# Mutating a minibinder against the TonB C-terminal domain

The target was the C-terminal region of a TonB protein from Flavobacteriaceae.

Target sequence: MKTKIILITLLMTTLSVFSQISPDITVTNEKFDPKTVAVPFVVLDEAPRFKKCKKITGNQLKKCFENHLNDFILNEIKYPEPYEKDALSARVFVAFKINRKGEIIDIKTRSNQKEKELFEKEVIRIINTIPKLKAGKHKGQKVTTSYSTVVTIAIQ

Starting minibinder: QPPRRLRVKVFLWSELMEAFGGNKELMEEIQRLFELLLNTDDEEERKEIREELEKYFALLEPQ

Predicted structure:
């Protein structure tokens, strides 16, 4: 009984000292810099917006962004002509950023096989033609968003 | 000659999230694997990461 009482008293004392040091927590929060941080889409508070998503809020915004990105890619993509005779398929891994002005930057691609370079070039072309978006937000601030996806392309 | 049909599928995080019951921790891990795949220069590591990612994407592919 006495030993447990002493432990509780020590914990209460340390908590008081820790509470008096709480200003460090405030300083840590002030070090968030929306101008330099790229926030992954999966943890982003507000996704970037296509014009058609202008009035969408909350949890549906990420879905609105992805559905319109999907529609954009599907409507713009062309099968590379040199591969048409061989009926090739590709899975193109792509990442890009949407900066604080809503512009696409820093496009990176990699296909499932090195022989599929023209599929990567076609995906890059399409991503470069995405219209200017409204930038994503995190913690109430415009931020650069990092986004990644896979585009699977086949001819049947 | 017969017309050919173009099939395109885009991976959507919202679909993967639903498939895994809203498991945000798993989504963050998959996002990390994506970033490693696109940024590492080691061919063997890229192959391993791609194979792991393909397991998740296979769940979302149409027949």
């Amino acid at each position: 009984m006495k030993t447990k009482i002493i432990l509780i008293t020590l914990l209460m004392t340390t908590l008081s000292v820790f509470s008096q040091i709480s200003p460090d927590i405030t300083v840590t929060n002030e070090k968030f810099d929306p101008k330099t941080v790229a926030v992954p889409f999966v943890v982003l508070d507000e996704a970037p917006r296509f014009k058609k998503c202008k009035k969408i809020t909350g949890n549906q915004l990420k879905k609105c962004f992805e559905n319109h990105l999907n529609d954009f890619i599907l409507n713009e993509i062309k099968y590379p002509e040199p591969y048409e005779k061989d009926a090739l398929s590709a899975r193109v891994f792509v990442a890009f950023k949407i900066n604080r002005k809503g512009e696409i930057i820093d496009i990176k691609t990699r296909s499932n096989q090195k022989e599929k370079e023209l599929f990567e070039k076609e995906v890059i072309r399409i991503i470069n033609t995405i219209p200017k978006l409204k930038a994503g937000k995190h913690k109430g601030q415009k931020v650069t968003t990092s986004y990644s996806t896979v585009v699977t392309i086949a001819i049947q | 000659q017969p017309p050919r049909r173009l099939r395109v599928k885009v991976f959507l995080w919202s679909e993967l999230m639903e498939a895994f019951g809203g498991n945000k921790e798993l989504m963050e891990e998959i996002q990390r694997l994506f970033e490693l795949l696109l940024n590492t220069d080691d061919e063997e590591e890229r192959k391993e990461i791609r194979e792991e990612l393909e397991k998740y994407f296979a769940l979302l592919e149409p027949q």

Every structure and binding outcome described here was computed rather than measured.

## Step 1: R7G and V8I

Swapping in R7G and V8I weakened predicted binding. Both sat in the binder's strand. G7 kept the main-chain hydrogen bond to target A154 but lost the arginine's hydrogen bond and packing with target Q156, while I8 touched target L74 and I77 just as valine had. Either the glycine or the larger isoleucine could have been responsible. The starting design remained the baseline.

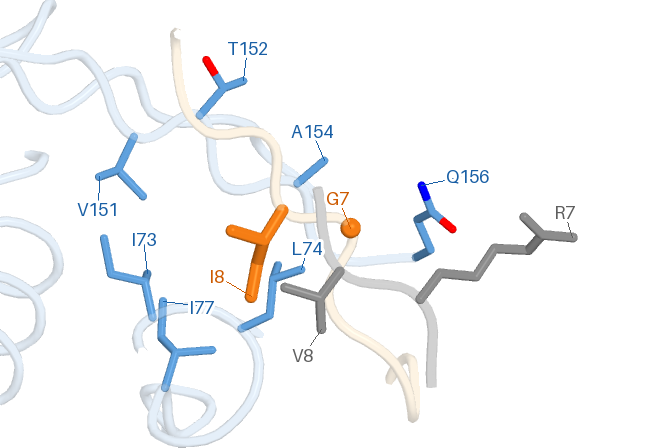
V8I and R7G near target L74, I77, A154 and Q156, with old side chains in gray, new ones in orange and target residues in blue. The close-ups each come from a single predicted structure, whose polar contacts are dashed; the discussion ignores those that don't recur across predictions.

## Step 2: L12S

The predicted effect of L12S on binding was essentially nil. In the loop after the binder's strand, leucine had rested against target E66, and serine hydrogen-bonded to that glutamate instead. The new polar contact may have made up for the lost packing. The mutation was not kept.

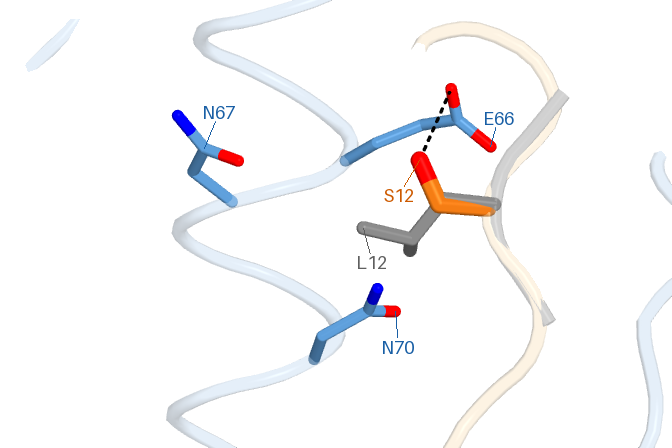
L12S beside target E66, N67 and N70.

## Step 3: M27I

With M27I installed, the binder was predicted to match the baseline. Methionine in the binder's second helix had only grazed target V42, whereas isoleucine settled against it. Next door, binder E28 lost touch with target V43, so the mutation may simply have redistributed packing over this small hydrophobic patch. The baseline stood.

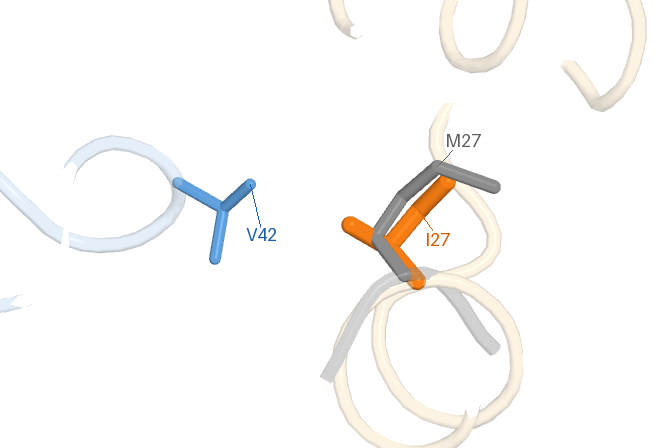
M27I near target V42, with the old binder laid onto the new pose.

## Step 4: L37M and N39Q

Introducing L37M and N39Q left an equally good binder in the prediction. In the second helix, M37 preserved the contact with target F93 but not the backbone hydrogen bond to target R110. Q39 merely brushed target K108, to which asparagine had been hydrogen-bonded. Binder Q31 meanwhile exchanged its bond to target S148 for bonds to the target backbone, perhaps offsetting those losses. Neither mutation was retained.

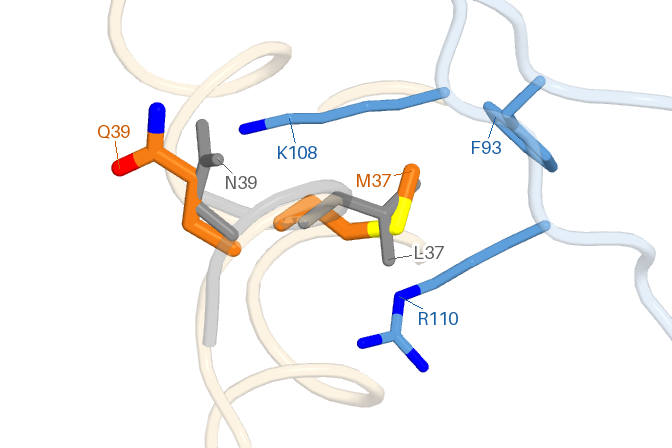
L37M and N39Q with target F93, K108 and R110.

## Step 5: L37M

On its own, L37M had no appreciable effect on computed binding. Methionine again took over leucine's contact with target F93, and the backbone bond to target R110 again disappeared. A flexible hydrophobic side chain seemed an adequate substitute beside the aromatic ring, but offered no advantage, and the baseline kept leucine.

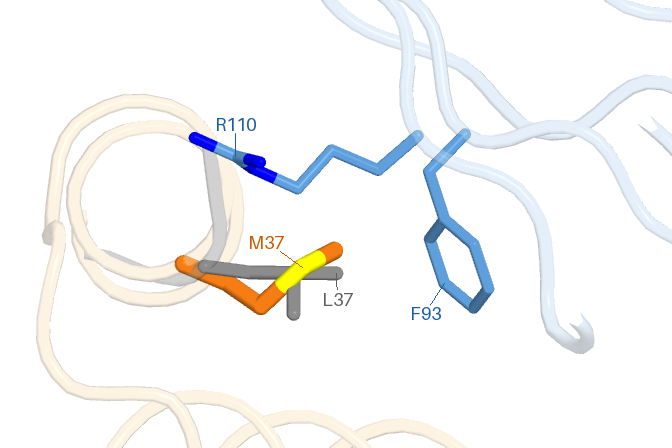
L37M alongside target F93 and R110.

## Step 6: L6I

With L6I in place, the modelled binder proved equivalent to the baseline. Leucine in the binder's strand had leaned on target Y79, and isoleucine reached both Y79 and I77. A β-branched hydrophobic residue generally suits a strand facing such a surface, but the added contact brought no clear benefit, and the mutation was dropped.

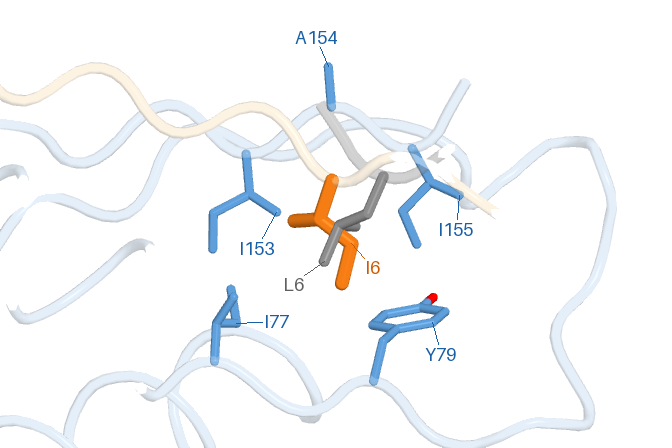
L6I near target I77, Y79 and I153 to I155.

## Step 7: E28K

Swapping in E28K left predicted binding about where it was. Glutamate and lysine both lay against target V43 from the binder's second helix. Since valine offers only a nonpolar surface, the contact probably depended on the aliphatic part of the side chain, which would explain the indifference to charge reversal. The baseline was unchanged.

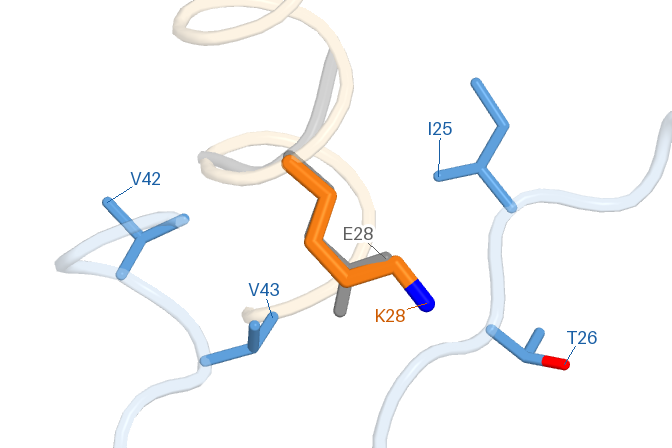
E28K with target I25, T26, V42 and V43.

## Step 8: V8L and E54I

The combined effect of V8L and E54I on predicted binding was unfavorable. In the strand, L8 added target I73 and V151 to valine's contacts with L74 and I77, although binder V10 lost its hold on I73. In the third helix, I54 still touched target R91 but could not form the glutamate's salt bridge. Lost charge pairing and crowding along the strand were both plausible causes, and neither mutation went forward.

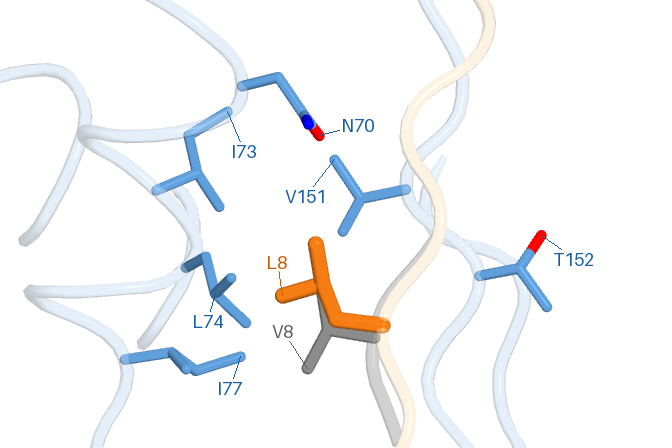
V8L among target I73, L74, I77 and V151.

## Step 9: R4Q

Carrying R4Q, the binder was expected to bind as well as the baseline. Arginine in the binder's N-terminal loop had hydrogen-bonded to the backbone of target E84 and lain against target I155. Glutamine kept only the I155 contact, suggesting that the hydrogen bond contributed little. The baseline retained arginine.

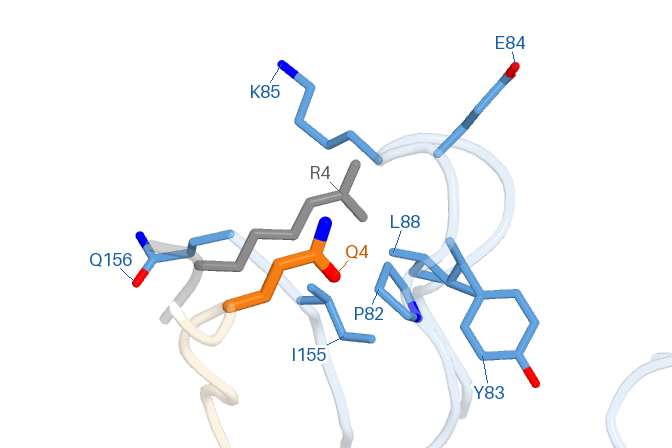
R4Q near target E84, K85, I155 and Q156.

## Step 10: R4F

Substituting R4F gave a binder of much the same predicted strength. Phenylalanine likewise met target I155, and its ring could not replace the hydrogen bond to the backbone of target E84. Charged, polar and aromatic side chains had now fared alike here, pointing to a permissive position. The mutation was not adopted.

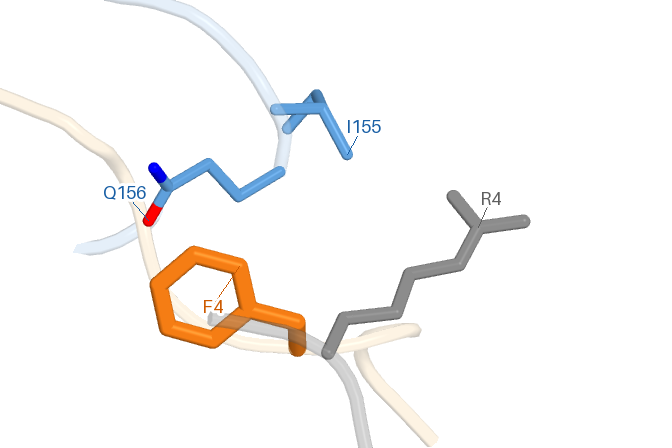
R4F beside target I155 and Q156, with the old binder superimposed on the new pose.

## Step 11: L53K

L53K had an adverse effect on computed binding. Leucine in the binder's third helix had pressed against target F93, but lysine scarcely reached it, and the pose shifted. Binder R50 also came away from F93, and binder L37 lost its backbone bond to target R110. Despite a new salt bridge from binder D41 to R110, a charge seemed poorly tolerated in the hydrophobic cluster around this ring. Leucine stayed.

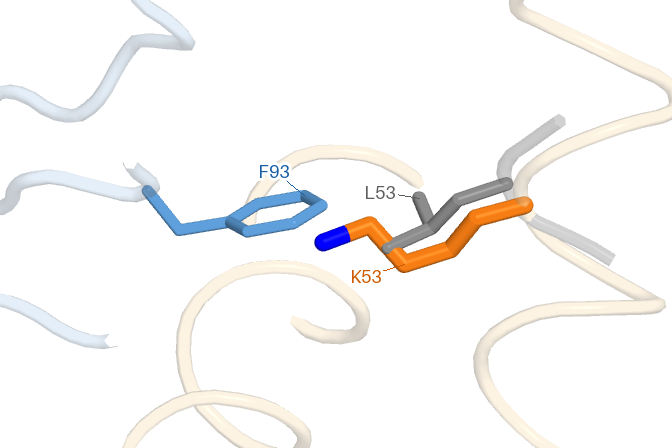
L53K and target F93, with the old binder laid onto the new pose.

## Step 12: V10W and E61N

With V10W and E61N installed, the binder was predicted to be inferior. At the end of the strand, tryptophan kept valine's contacts with target N70, I73 and T149 and extended to L69 and V151. In the C-terminal loop, N61 gave up the salt bridge to target R91 and found no steady partner. The bulky indole, the missing charge or both may have been costly, and the baseline held.

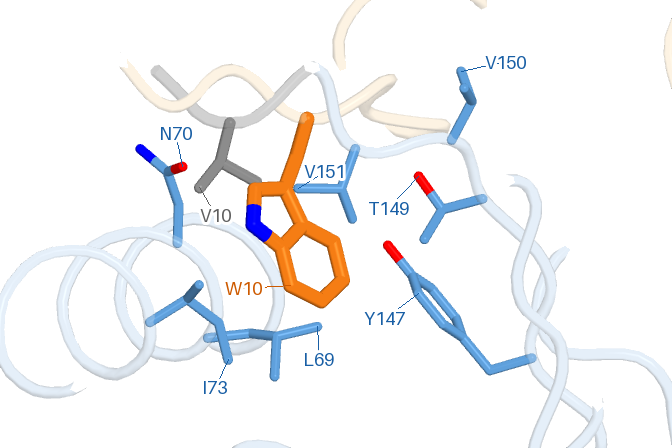
V10W among target L69, N70, I73, T149 and V151.

## Step 13: R4F and R7Q

Bringing in R4F and R7Q left modelled binding roughly unchanged. F4 again touched target I155 without bonding to target E84. Q7 lost the arginine's contacts with target Q156 but maintained main-chain pairing with target A154, so neither arginine side chain appeared essential. The starting design was still the baseline.

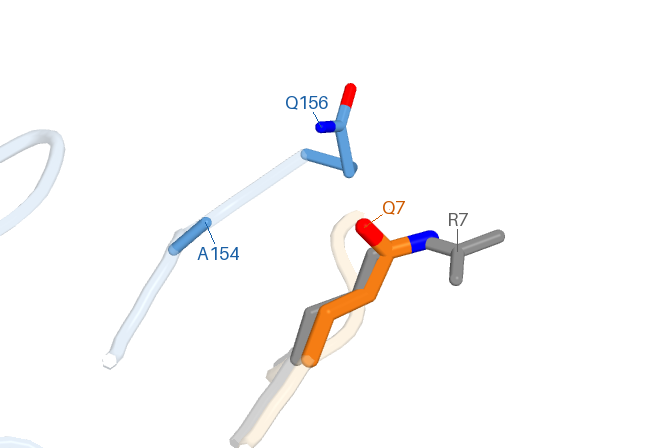
R7Q with target A154 and Q156.

## Step 14: K9Y

The effect of K9Y on predicted binding was favorable. Lysine in the binder's strand had engaged target T152 only through main-chain hydrogen bonding. Tyrosine preserved that pairing and also lay against the threonine. Elsewhere, binder E61 gained a hydrogen bond to T152, and binder R4 one to the backbone of target K85. Tyrosine is well suited to β-strands and may have steadied the pairing while covering its cross-strand neighbor. The K9Y design became the baseline.

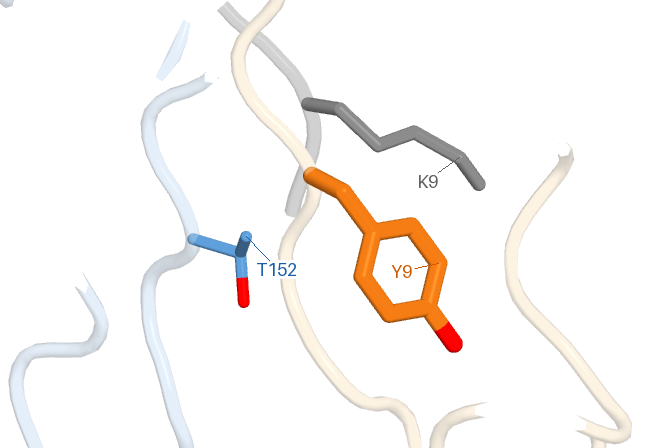
K9Y beside target T152.

## Step 15: R4K and L38V

With R4K and L38V added to the new baseline, the binder fared worse in the prediction. K4 stayed on target I155 but lost the arginine's contacts with target K85 and Q156. In the second helix, leucine had touched target F93, A95, T109 and R110. The shorter valine reached A95, K108 and R110, and its backbone no longer bonded to R110. This step alone could not separate the two mutations, and both were discarded.

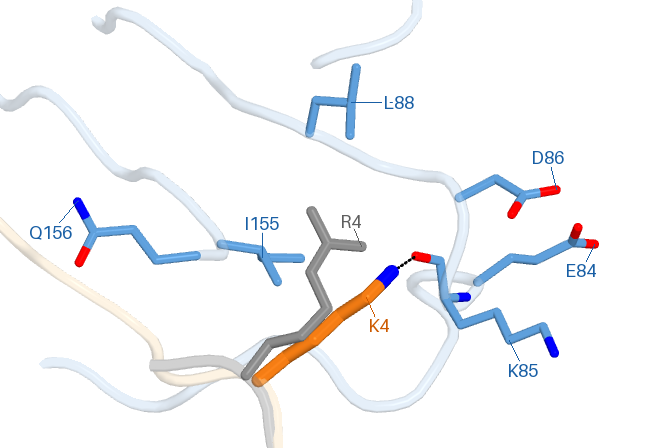
R4K near target E84, K85, I155 and Q156.

## Step 16: L38V

Swapping in L38V alone weakened predicted binding. Valine kept the contact with target A95 and the backbone bond to target R110, and picked up target K108, but lost its packing against F93, T109 and R110. Leucine's extra reach across the target's sheet therefore seemed to matter, and its loss could have accounted for the previous result too. The K9Y baseline stood.

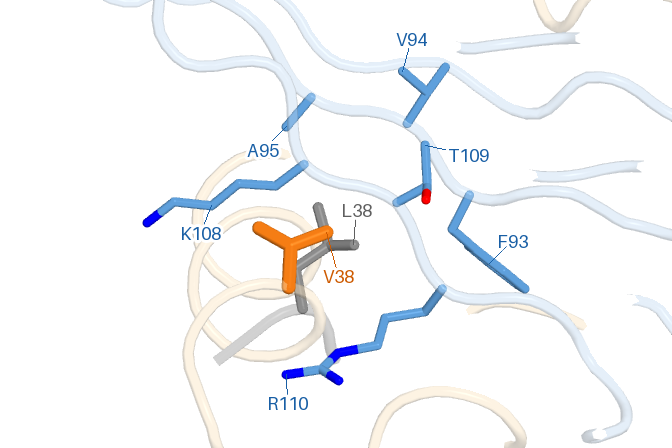
L38V with target F93, A95, K108, T109 and R110.

## Step 17: R4K and F57V

Together, R4K and F57V had a favorable effect on computed binding. K4 retained the packing with target I155 and Q156 and hydrogen-bonded to the backbone of target E84 in place of K85. In the third helix, phenylalanine had touched target R91, F93 and V150, whereas valine touched only V150. Binder E61 gained packing against target T152, but binder L38 and Q31 lost contacts.

These changes did not readily explain the gain. The smaller valine may have let the helix settle more comfortably, but neither mutation was tested alone. Both entered the baseline.

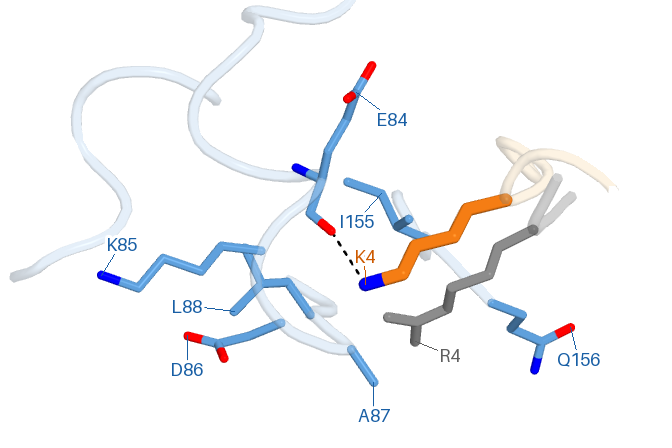
R4K alongside target E84 to L88, I155 and Q156.

## Step 18: R7G and R50I

With R7G and R50I installed, the binder was predicted to equal the baseline. G7 again kept its main-chain bond to target A154 while losing target Q156. In the third helix, I50 touched target F93 and N112 as arginine had, suggesting that the charge was dispensable. Glycine's tolerance here cast some suspicion on V8I in step 1, though the background and the accompanying mutation differed. Neither change was kept.

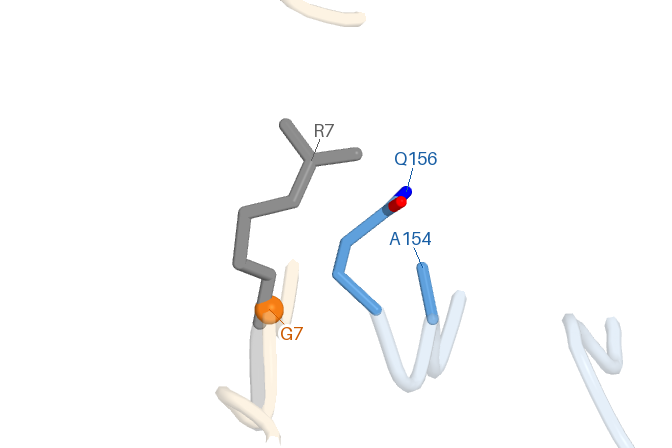
R7G next to target A154 and Q156.

## The final design and what the target wants

The best design came from step 17 and carried R4K, K9Y and F57V. It was predicted to bind far better than the starting design, with a confidently modelled interface.

Final sequence: QPPKRLRVYVFLWSELMEAFGGNKELMEEIQRLFELLLNTDDEEERKEIREELEKYVALLEPQ

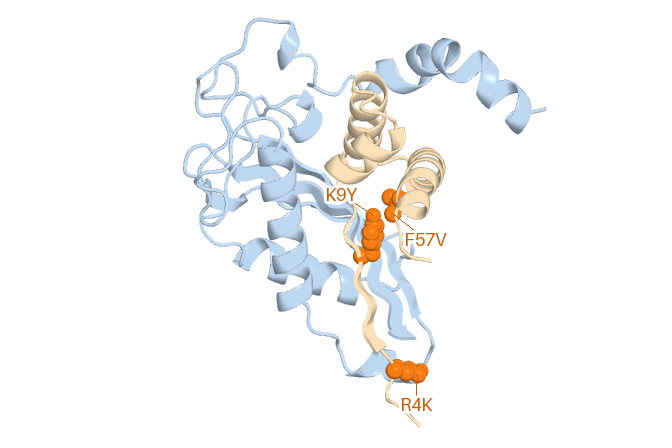
The whole final complex, with the target in pale blue, the binder in pale orange and side chains that differ from the start as orange spheres.

The predictions favored a binder that paired with the target's C-terminal strand, joining the backbones of binder R5, R7, Y9 and F11 to target Q156, A154, T152 and V150. Tyrosine was preferred to lysine at binder position 9, although its packing against T152 did not persist in the final model. Aliphatic residues at binder positions 6, 8 and 10 met target Y79, I77, L74 and I73. Valine remained the safer choice at 8 and 10, since every enlargement fared worse, albeit always alongside another mutation.

On the target's sheet, the predictions favored hydrophobic cover around F93 and A95 from binder F34, L37, L38 and L53. Shortening L38 to valine and putting lysine at position 53 were the clearest things to avoid, while valine at 57 sufficed against target V150. Acidic residues at binder positions 54 and 61 looked worth preserving opposite target R91, though that evidence also came from paired mutations.

Binder W13 lay among target F41, V42 and Y147, and binder S14 hydrogen-bonded to target E66, but like F34 neither was varied. Binder positions 4, 7, 12, 27, 28 and 50 accepted different side chains with little predicted cost and appeared to offer the most freedom.